User: What surface does this minibinder cover on its target, a STAS/SEC14 domain-containing protein from Verrucomicrobiota?

Target: MPFEYSWEERGFYCRFWGEVPEWEIKAKNVNFSNDPRCDDCLYQILDGTDIDAFILPAQGITKIASNDIGMCAYLKSLSVVLVGTKPEVRDVFQQYVSTCLRMNITWKFHICETLEQARKWLKQQEKVRSREKNPNANSKLENRT

Starting binder: MSRRAERLFNVLAGTLYSGVSEEDARIVRELAAATDPDERRAILEKLRNSPDLSDIVRRAIDVLMNPDDPDALFEMIKEL

Computed backbone of the complex, before any changes:
Amino acid sequence: MPFEYSWEERGFYCRFWGEVPEWEIKAKNVNFSNDPRCDDCLYQILDGTDIDAFILPAQGITKIASNDIGMCAYLKSLSVVLVGTKPEVRDVFQQYVSTCLRMNITWKFHICETLEQARKWLKQQEKVRSREKNPNANSKLENRT
Amino acid sequence: MSRRAERLFNVLAGTLYSGVSEEDARIVRELAAATDPDERRAILEKLRNSPDLSDIVRRAIDVLMNPDDPDALFEMIKEL
């Protein structure tokens, strides 16, 4: 497999490595959107720890972000975290995130250096989401002691 | 429409954003926001009548016009 992925209870984990062409990113998106488990998905981890470079055409980032316009219309809330150990990889992630935000994609994005940092951010996103949905419930829980 | 068909419809519709003119990209965004089947069909017919569509984009629009077939939506996504 040119990349790997697995479904978690509330999320989707994918890992890329080496030189990553556009078609691998498309295949990841196709696998995500075609599976019924995405309906209950709260987060996606793009683990690029071992990515050396992206091999993208001039409009590659725009094409990838266009797929997410449609997916975001269906799955309105998603926490997307992108892991890159190389600064050049994180620069590409930043271009992708900036493009998504310009397209009014409503997902939450985070770029970090390690999978541990990604998991920590996702845990914080879970707490924020819980407070936004049930502010009175969180207040009552905090006051029990 | 099944949940799989709804997902794949939305993905295919959004993918058109980068395959059309800047003016038509507004129409694609209207399509992505629409949930009513009659509204979707009207928007697709407007887009279909746009000048200078590539053959693959025209085929994608034709597939979107018949959204009851999730396998056809999926195959078109893979081509595009």
């Amino acid at each position: 497999m040119p990349f790997e992925y697995s479904w978690e209870e509330r999320g989707f984990y994918c890992r890329f490595w080496g030189e990553v062409p556009e078609w691998e990113i498309k295949a990841k998106n196709v696998n995500f959107s075609n599976d019924p488990r995405c309906d209950d998905c709260l987060y996606q981890i793009l683990d690029g720890t071992d990515i050396d470079a992206f091999i993208l055409p001039a409009q590659g980032i725009t094409k990838i972000a266009s797929n997410d316009i449609g997916m975001c219309a269906y799955l309105k809330s998603l926490s997307v975290v992108l892991v890159g150990t190389k600064p050049e990889v994180r620069d590409v992630f930043q271009q992708y995130v900036s493009t998504c935000l310009r397209m009014n994609i409503t997902w939450k994005f985070h770029i970090c250096e390690t999978l541990e940092q990604a998991r920590k951010w996702l845990k914080q996103q879970e707490k924020v989401r819980s407070r936004e949905k049930n502010p009175n419930a969180n207040s009552k829980l905090e006051n029990r002691t | 429409m099944s949940r799989r068909a709804e997902r794949l419809f939305n993905v295919l519709a959004g993918t058109l954003y980068s395959g059309v003119s800047e003016e038509d990209a507004r129409i694609v965004r209207e399509l992505a926001a629409a949930t009513d089947p009659d509204e979707r069909r009207a928007i697709l017919e407007k887009l279909r009548n746009s000048p200078d569509l590539s053959d693959i984009v025209r085929r994608a629009i034709d597939v979107l016009m018949n959204p009851d077939d999730p396998d056809a939506l999926f195959e078109m996504i893979k081509e595009l």

Expert: It covers a mostly helical patch, with a polar edge at the target's Ser33, Asn34 and Asp39 beside a more hydrophobic stretch including Ile69, Met71, Tyr74 and Met103. The binder's first helix makes most of the contacts, helped by its second and fifth. All structures and outcomes here are computed, and none has been checked by experiment.

User: What does T15K+G19Q do?

Expert: It gives a predicted gain and becomes the best design so far. In the first helix, Thr15 only grazes the target, whereas the longer Lys15 packs against its Asn67. Gln19 brushes the target's Lys63, which Gly19 did not. The binder's Ile77 and Leu80 lose backbone hydrogen bonds, and neither mutation can be credited alone.

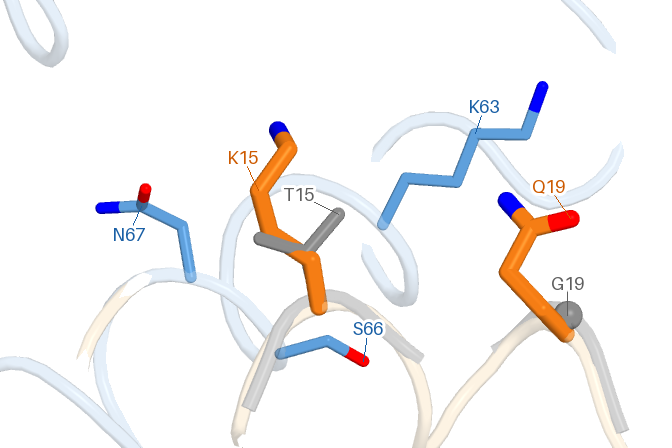
T15K+G19Q near the target's Lys63, Ser66 and Asn67, with old side chains gray, new ones orange and target residues blue. The close-ups each come from a single predicted structure, whose polar contacts are dashed; the text counts only contacts that most of the models share.

User: And R7Y+S18A on top of that?

Expert: Computed binding drops sharply, and the model cannot place the binder reliably. Arg7 had formed a salt bridge with the target's Asp39, hydrogen-bonded to its Ser33 and Asn34 backbone, and packed against Cys38, Met71 and Tyr74. Tyrosine lacks that charge, though changing Ser18, which rested on the target's Lys63, may also matter.

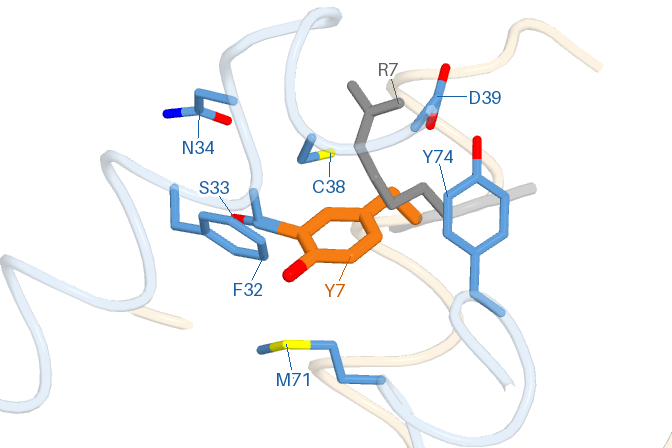
R7Y beside the target's Ser33, Asn34, Asp39 and Tyr74.

User: What about R7T alone?

Expert: This variant ranks far lower, again without a reliable binding mode. Threonine is short and neutral, so it probably cannot replace arginine's reach across to the target's Asp39.

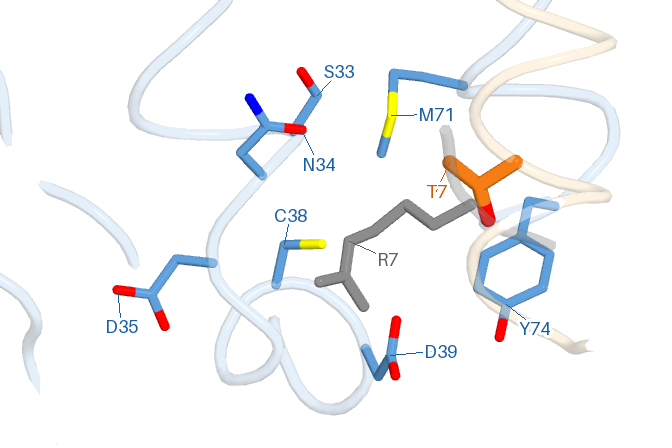
R7T near the target's Ser33, Asp39 and Met71.

User: How does G14N fare?

Expert: It brings a large predicted loss and leaves the binder's placement uncertain. Gly14 lies against the target's Ser66 and Gly70, touching them lightly. The helices likely sit too close here to admit asparagine.

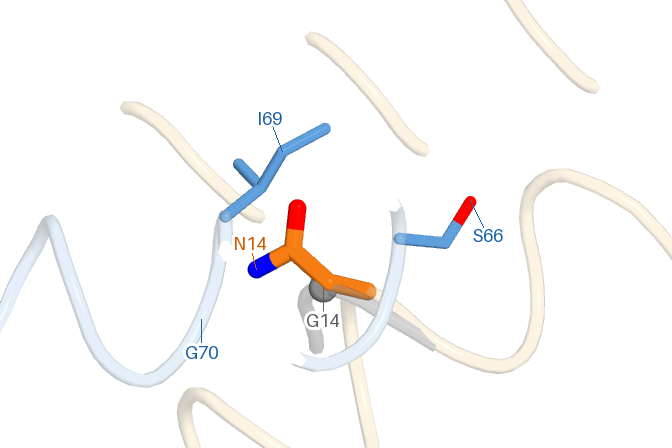
G14N facing the target's Ser66, Ile69 and Gly70.

User: What happens with R4E+E6R?

Expert: Computed binding goes far down. Arg6 packs on the target's Tyr74 as Glu6 did, but Glu4 gives up Arg4's hydrogen bond to Asn34, and the binder's Arg7 loses its bond to that residue's backbone. A weakened polar edge is a plausible cause.

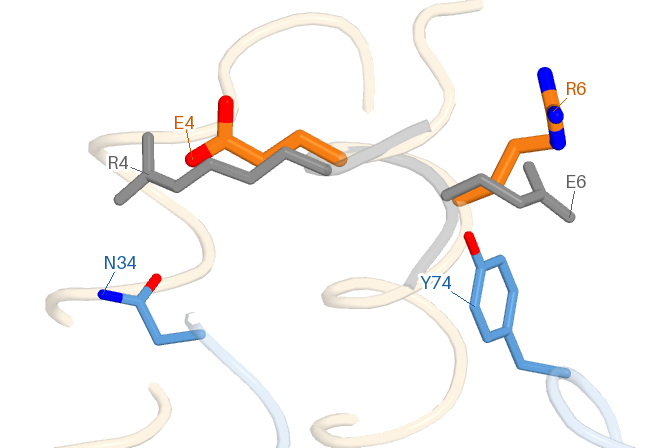
R4E+E6R with the target's Asn34 and Tyr74.

User: And A32L, in the second helix?

Expert: It ranks higher and is carried forward. Ala32 hardly reaches the target's Ile69 and Ala73, while leucine packs against both, apparently filling a hydrophobic gap.

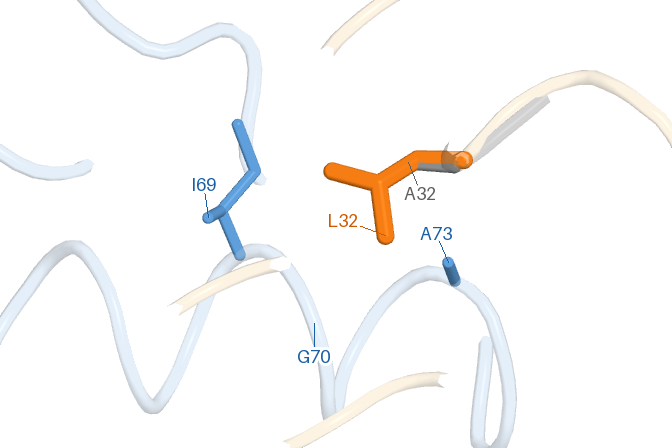
A32L beside the target's Ile69, Gly70 and Ala73.

User: What comes of N10D+L32F?

Expert: The result is a predicted loss. Asp10 keeps Asn10's packing on the target's Gly70 and Tyr74, and Phe32 adds Gly70 to leucine's contacts. Either a charge against a nonpolar surface or the ring's bulk could be responsible.

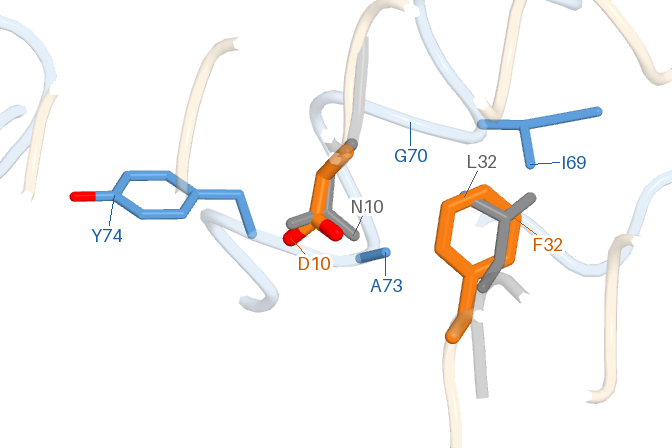
N10D+L32F against the target's Ile69, Gly70, Ala73 and Tyr74.

User: How about R7S+F74A?

Expert: It ranks far below the best design so far. Ser7 retains only the contact with the target's Tyr74. In the fifth helix, Ala74 trades Phe74's packing on the target's Val30 and Asn34 for a backbone hydrogen bond to Asn34. The binder's Arg3 and Arg4 find new polar partners, seemingly without making up the difference.

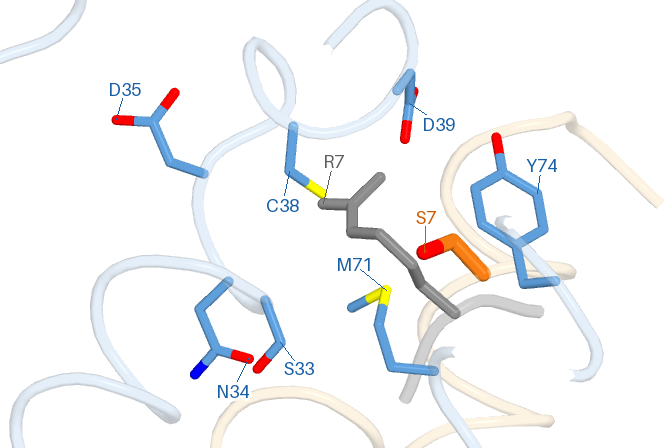
R7S near the target's Asn34, Asp39 and Tyr74.

User: And R7T+R29L?

Expert: The predicted loss is large. Thr7 packs on the target's Ser33, Met71 and Tyr74 but lacks arginine's salt bridge and hydrogen bonds. Position 29 merely shifts its light contact from the target's Met103 and Asn104 to Ile69. Given the earlier R7T result, position 7 is the likelier cause.

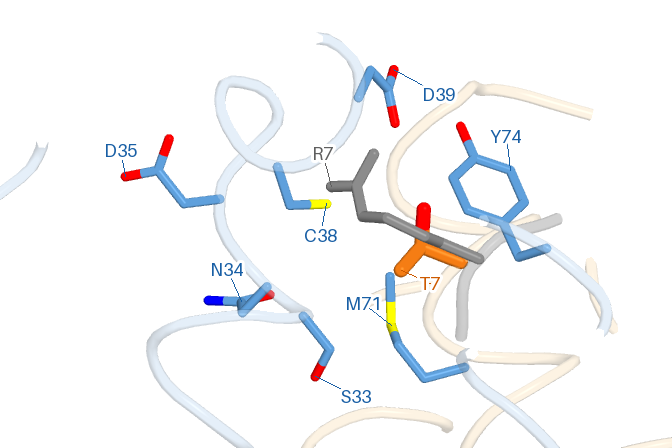
R7T among the target's Ser33, Asp39, Met71 and Tyr74.

User: What does L8P+G14A do?

Expert: Computed binding falls steeply, and no dependable complex emerges. Leu8 only skimmed the target's Ser33 and Asn34, but proline may disrupt the first helix. Alanine may also crowd the tight approach at position 14, and the two effects cannot be separated.

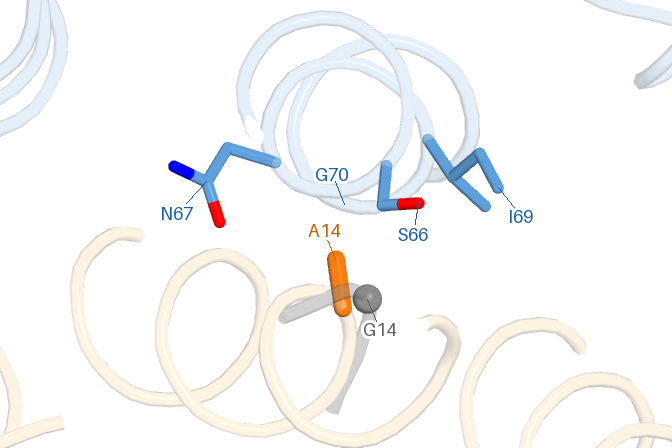
G14A facing the target's Ser66, Ile69 and Gly70.

User: What about E22P?

Expert: The ranking is essentially unchanged, so Glu22 stays. Neither side chain makes lasting contact with the target, and proline is often tolerated near the start of a helix, as here in the second.

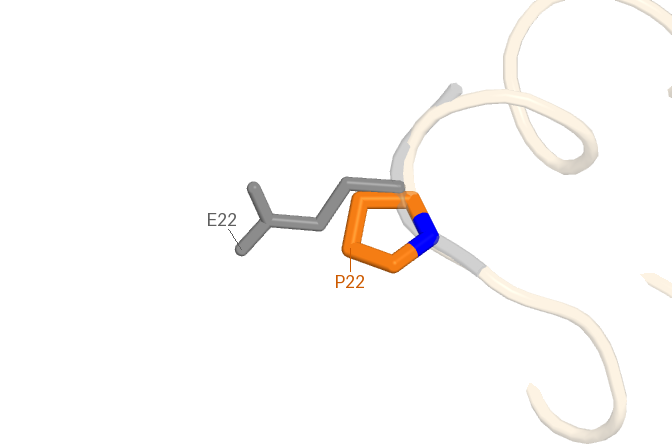
E22P, with no target residue close enough to draw.

User: And E6M+V11L?

Expert: This one ranks lower. Met6 keeps the packing on the target's Tyr74, and Leu11 reaches Val30 and Asn67 as well as Met71, valine's partner. The added contacts do not explain the loss.

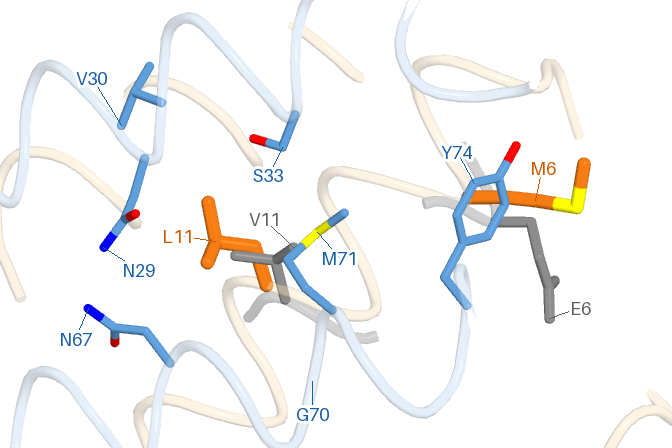
E6M+V11L near the target's Val30, Asn67, Met71 and Tyr74.

User: How does E23D+R29M compare?

Expert: Computed binding holds about level, and neither mutation is kept. Position 23 stays clear of the target, while Met29 packs on its Ile69 in place of Arg29's glancing contact with Met103 and Asn104. Arginine seems replaceable here.

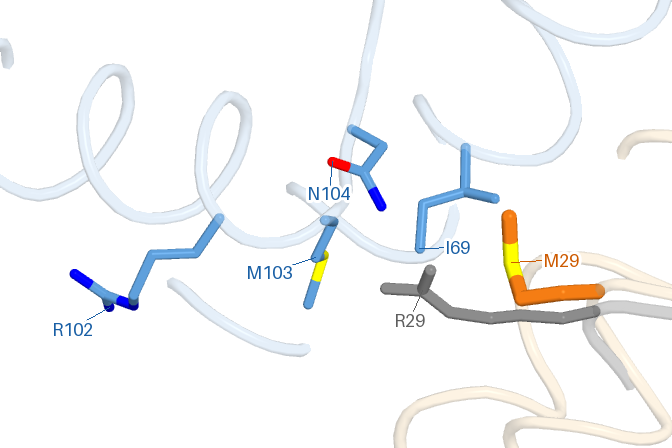
R29M near the target's Ile69, Met103 and Asn104.

User: What happens with L32Y+L80E?

Expert: There is a large predicted loss. Tyr32 packs on the target's Ile69 and Ala73 as leucine does, and the terminal Glu80 turns a faint contact with the target's Lys26 into a salt bridge. The contacts leave the drop unexplained, though a bulky, polar ring may suit position 32 poorly.

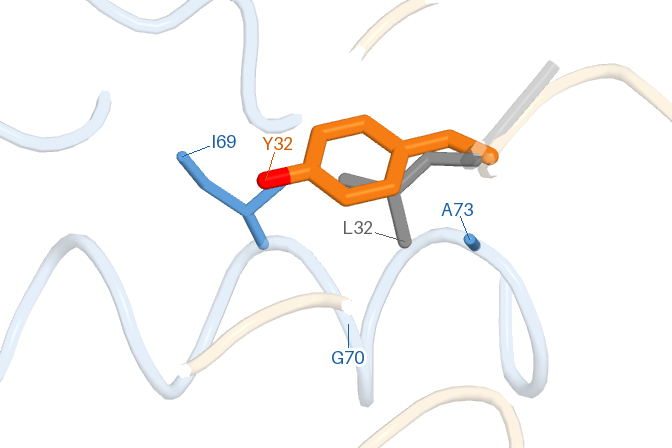
L32Y against the target's Ile69, Gly70 and Ala73.

User: And L8H+F74L?

Expert: Computed binding goes up, making this the best design so far. Where Leu8 made only slight contact, His8 packs on and hydrogen-bonds to the target's Asn34. Leu74 keeps Phe74's packing on the target's Val30, now joined by the binder's Lys78, but leaves Asn34, and Arg7 loses its bond to the Asn34 backbone. A polar partner plausibly suits Asn34, though neither mutation appears alone.

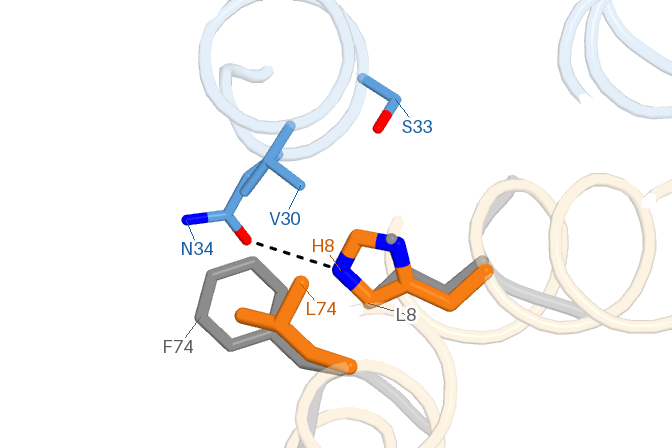
L8H+F74L beside the target's Val30, Ser33 and Asn34.

User: What does R3V+V11L do?

Expert: It ranks much lower. Val3, like Arg3, just grazes the target's Asp39 and Tyr74. Leu11 adds Ser33 to its Met71 contact, while the binder's His8 loses Asn34 and its Ser18 loses Thr62. Leucine may displace the helix, though the missing charge at position 3 could contribute.

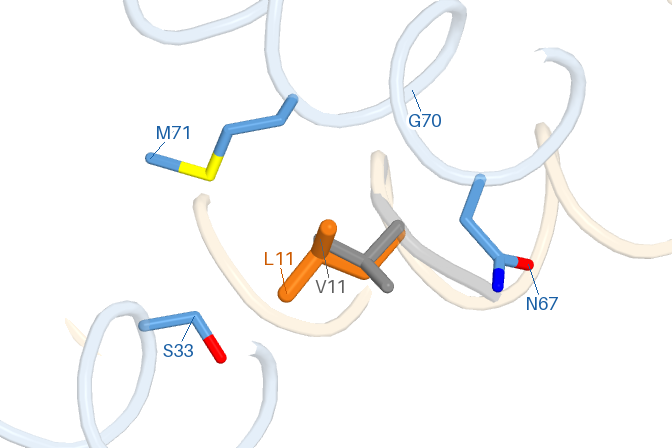
V11L near the target's Ser33, Asn67 and Met71.

User: How about R7Q+L32A?

Expert: Predicted binding drops heavily. Gln7 hydrogen-bonds to the target's Ser33 but cannot form a salt bridge with Asp39, which the binder's Arg4 takes up while releasing its hydrogen bond to Asn34. Ala32 also gives up leucine's packing on the target's Ile69 and Ala73. Both mutations probably cost something.

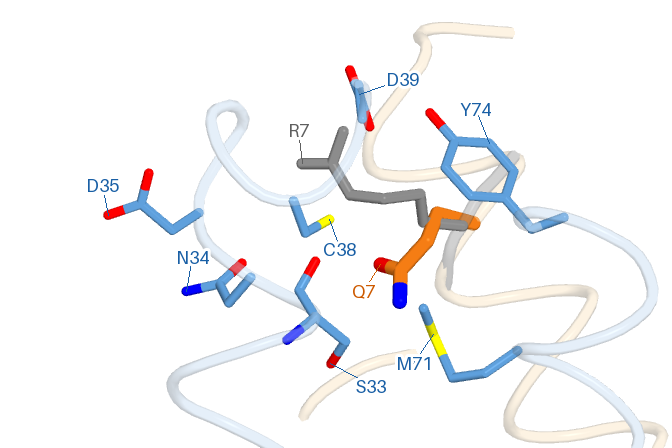
R7Q near the target's Ser33, Asp39, Met71 and Tyr74.

User: Which design is best overall?

Expert: The one carrying L8H+T15K+G19Q+A32L+F74L ranks far above the start and has a confidently predicted interface.

Its sequence: MSRRAERHFNVLAGKLYSQVSEEDARIVRELLAATDPDERRAILEKLRNSPDLSDIVRRAIDVLMNPDDPDALLEMIKEL

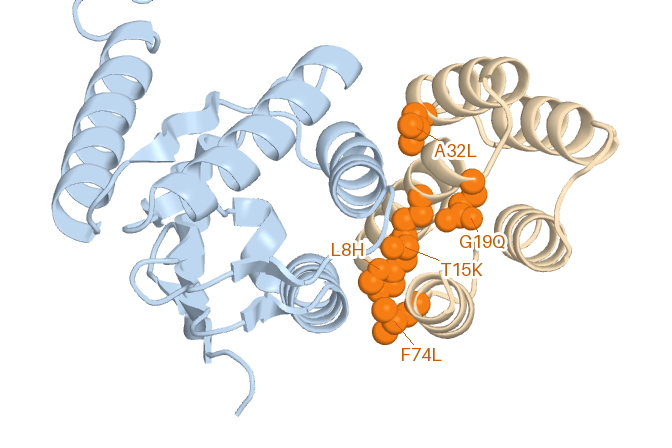
The final complex, with the target pale blue, the binder pale orange and side chains that differ from the start as orange spheres.

User: So what does this target want from a binder?

Expert: The predictions favor arginine at binder position 7, long and charged enough to pair with the target's Asp39 while bonding to the Ser33 backbone. Every variant replacing it ranks far lower. They also favor hydrogen-bonding side chains toward the target's Asn34, as Arg4 and His8 provide.

Across the hydrophobic stretch, they favor glycine at binder position 14 and a medium aliphatic side chain, leucine, at 32. The binder's Val11 on Met71, Tyr17 on Ile69 and Met103, Lys15 on Asn67 and Leu74 on Val30 add packing, though their individual worth is untested. Binder positions 22, 23 and 29 appear tolerant.

Avoid asparagine at 14 and, on the weaker evidence of paired mutations, aromatic rings at 32, leucine at 11, glutamate at 4 and proline within the first helix. Extra contacts alone do not ensure a predicted gain.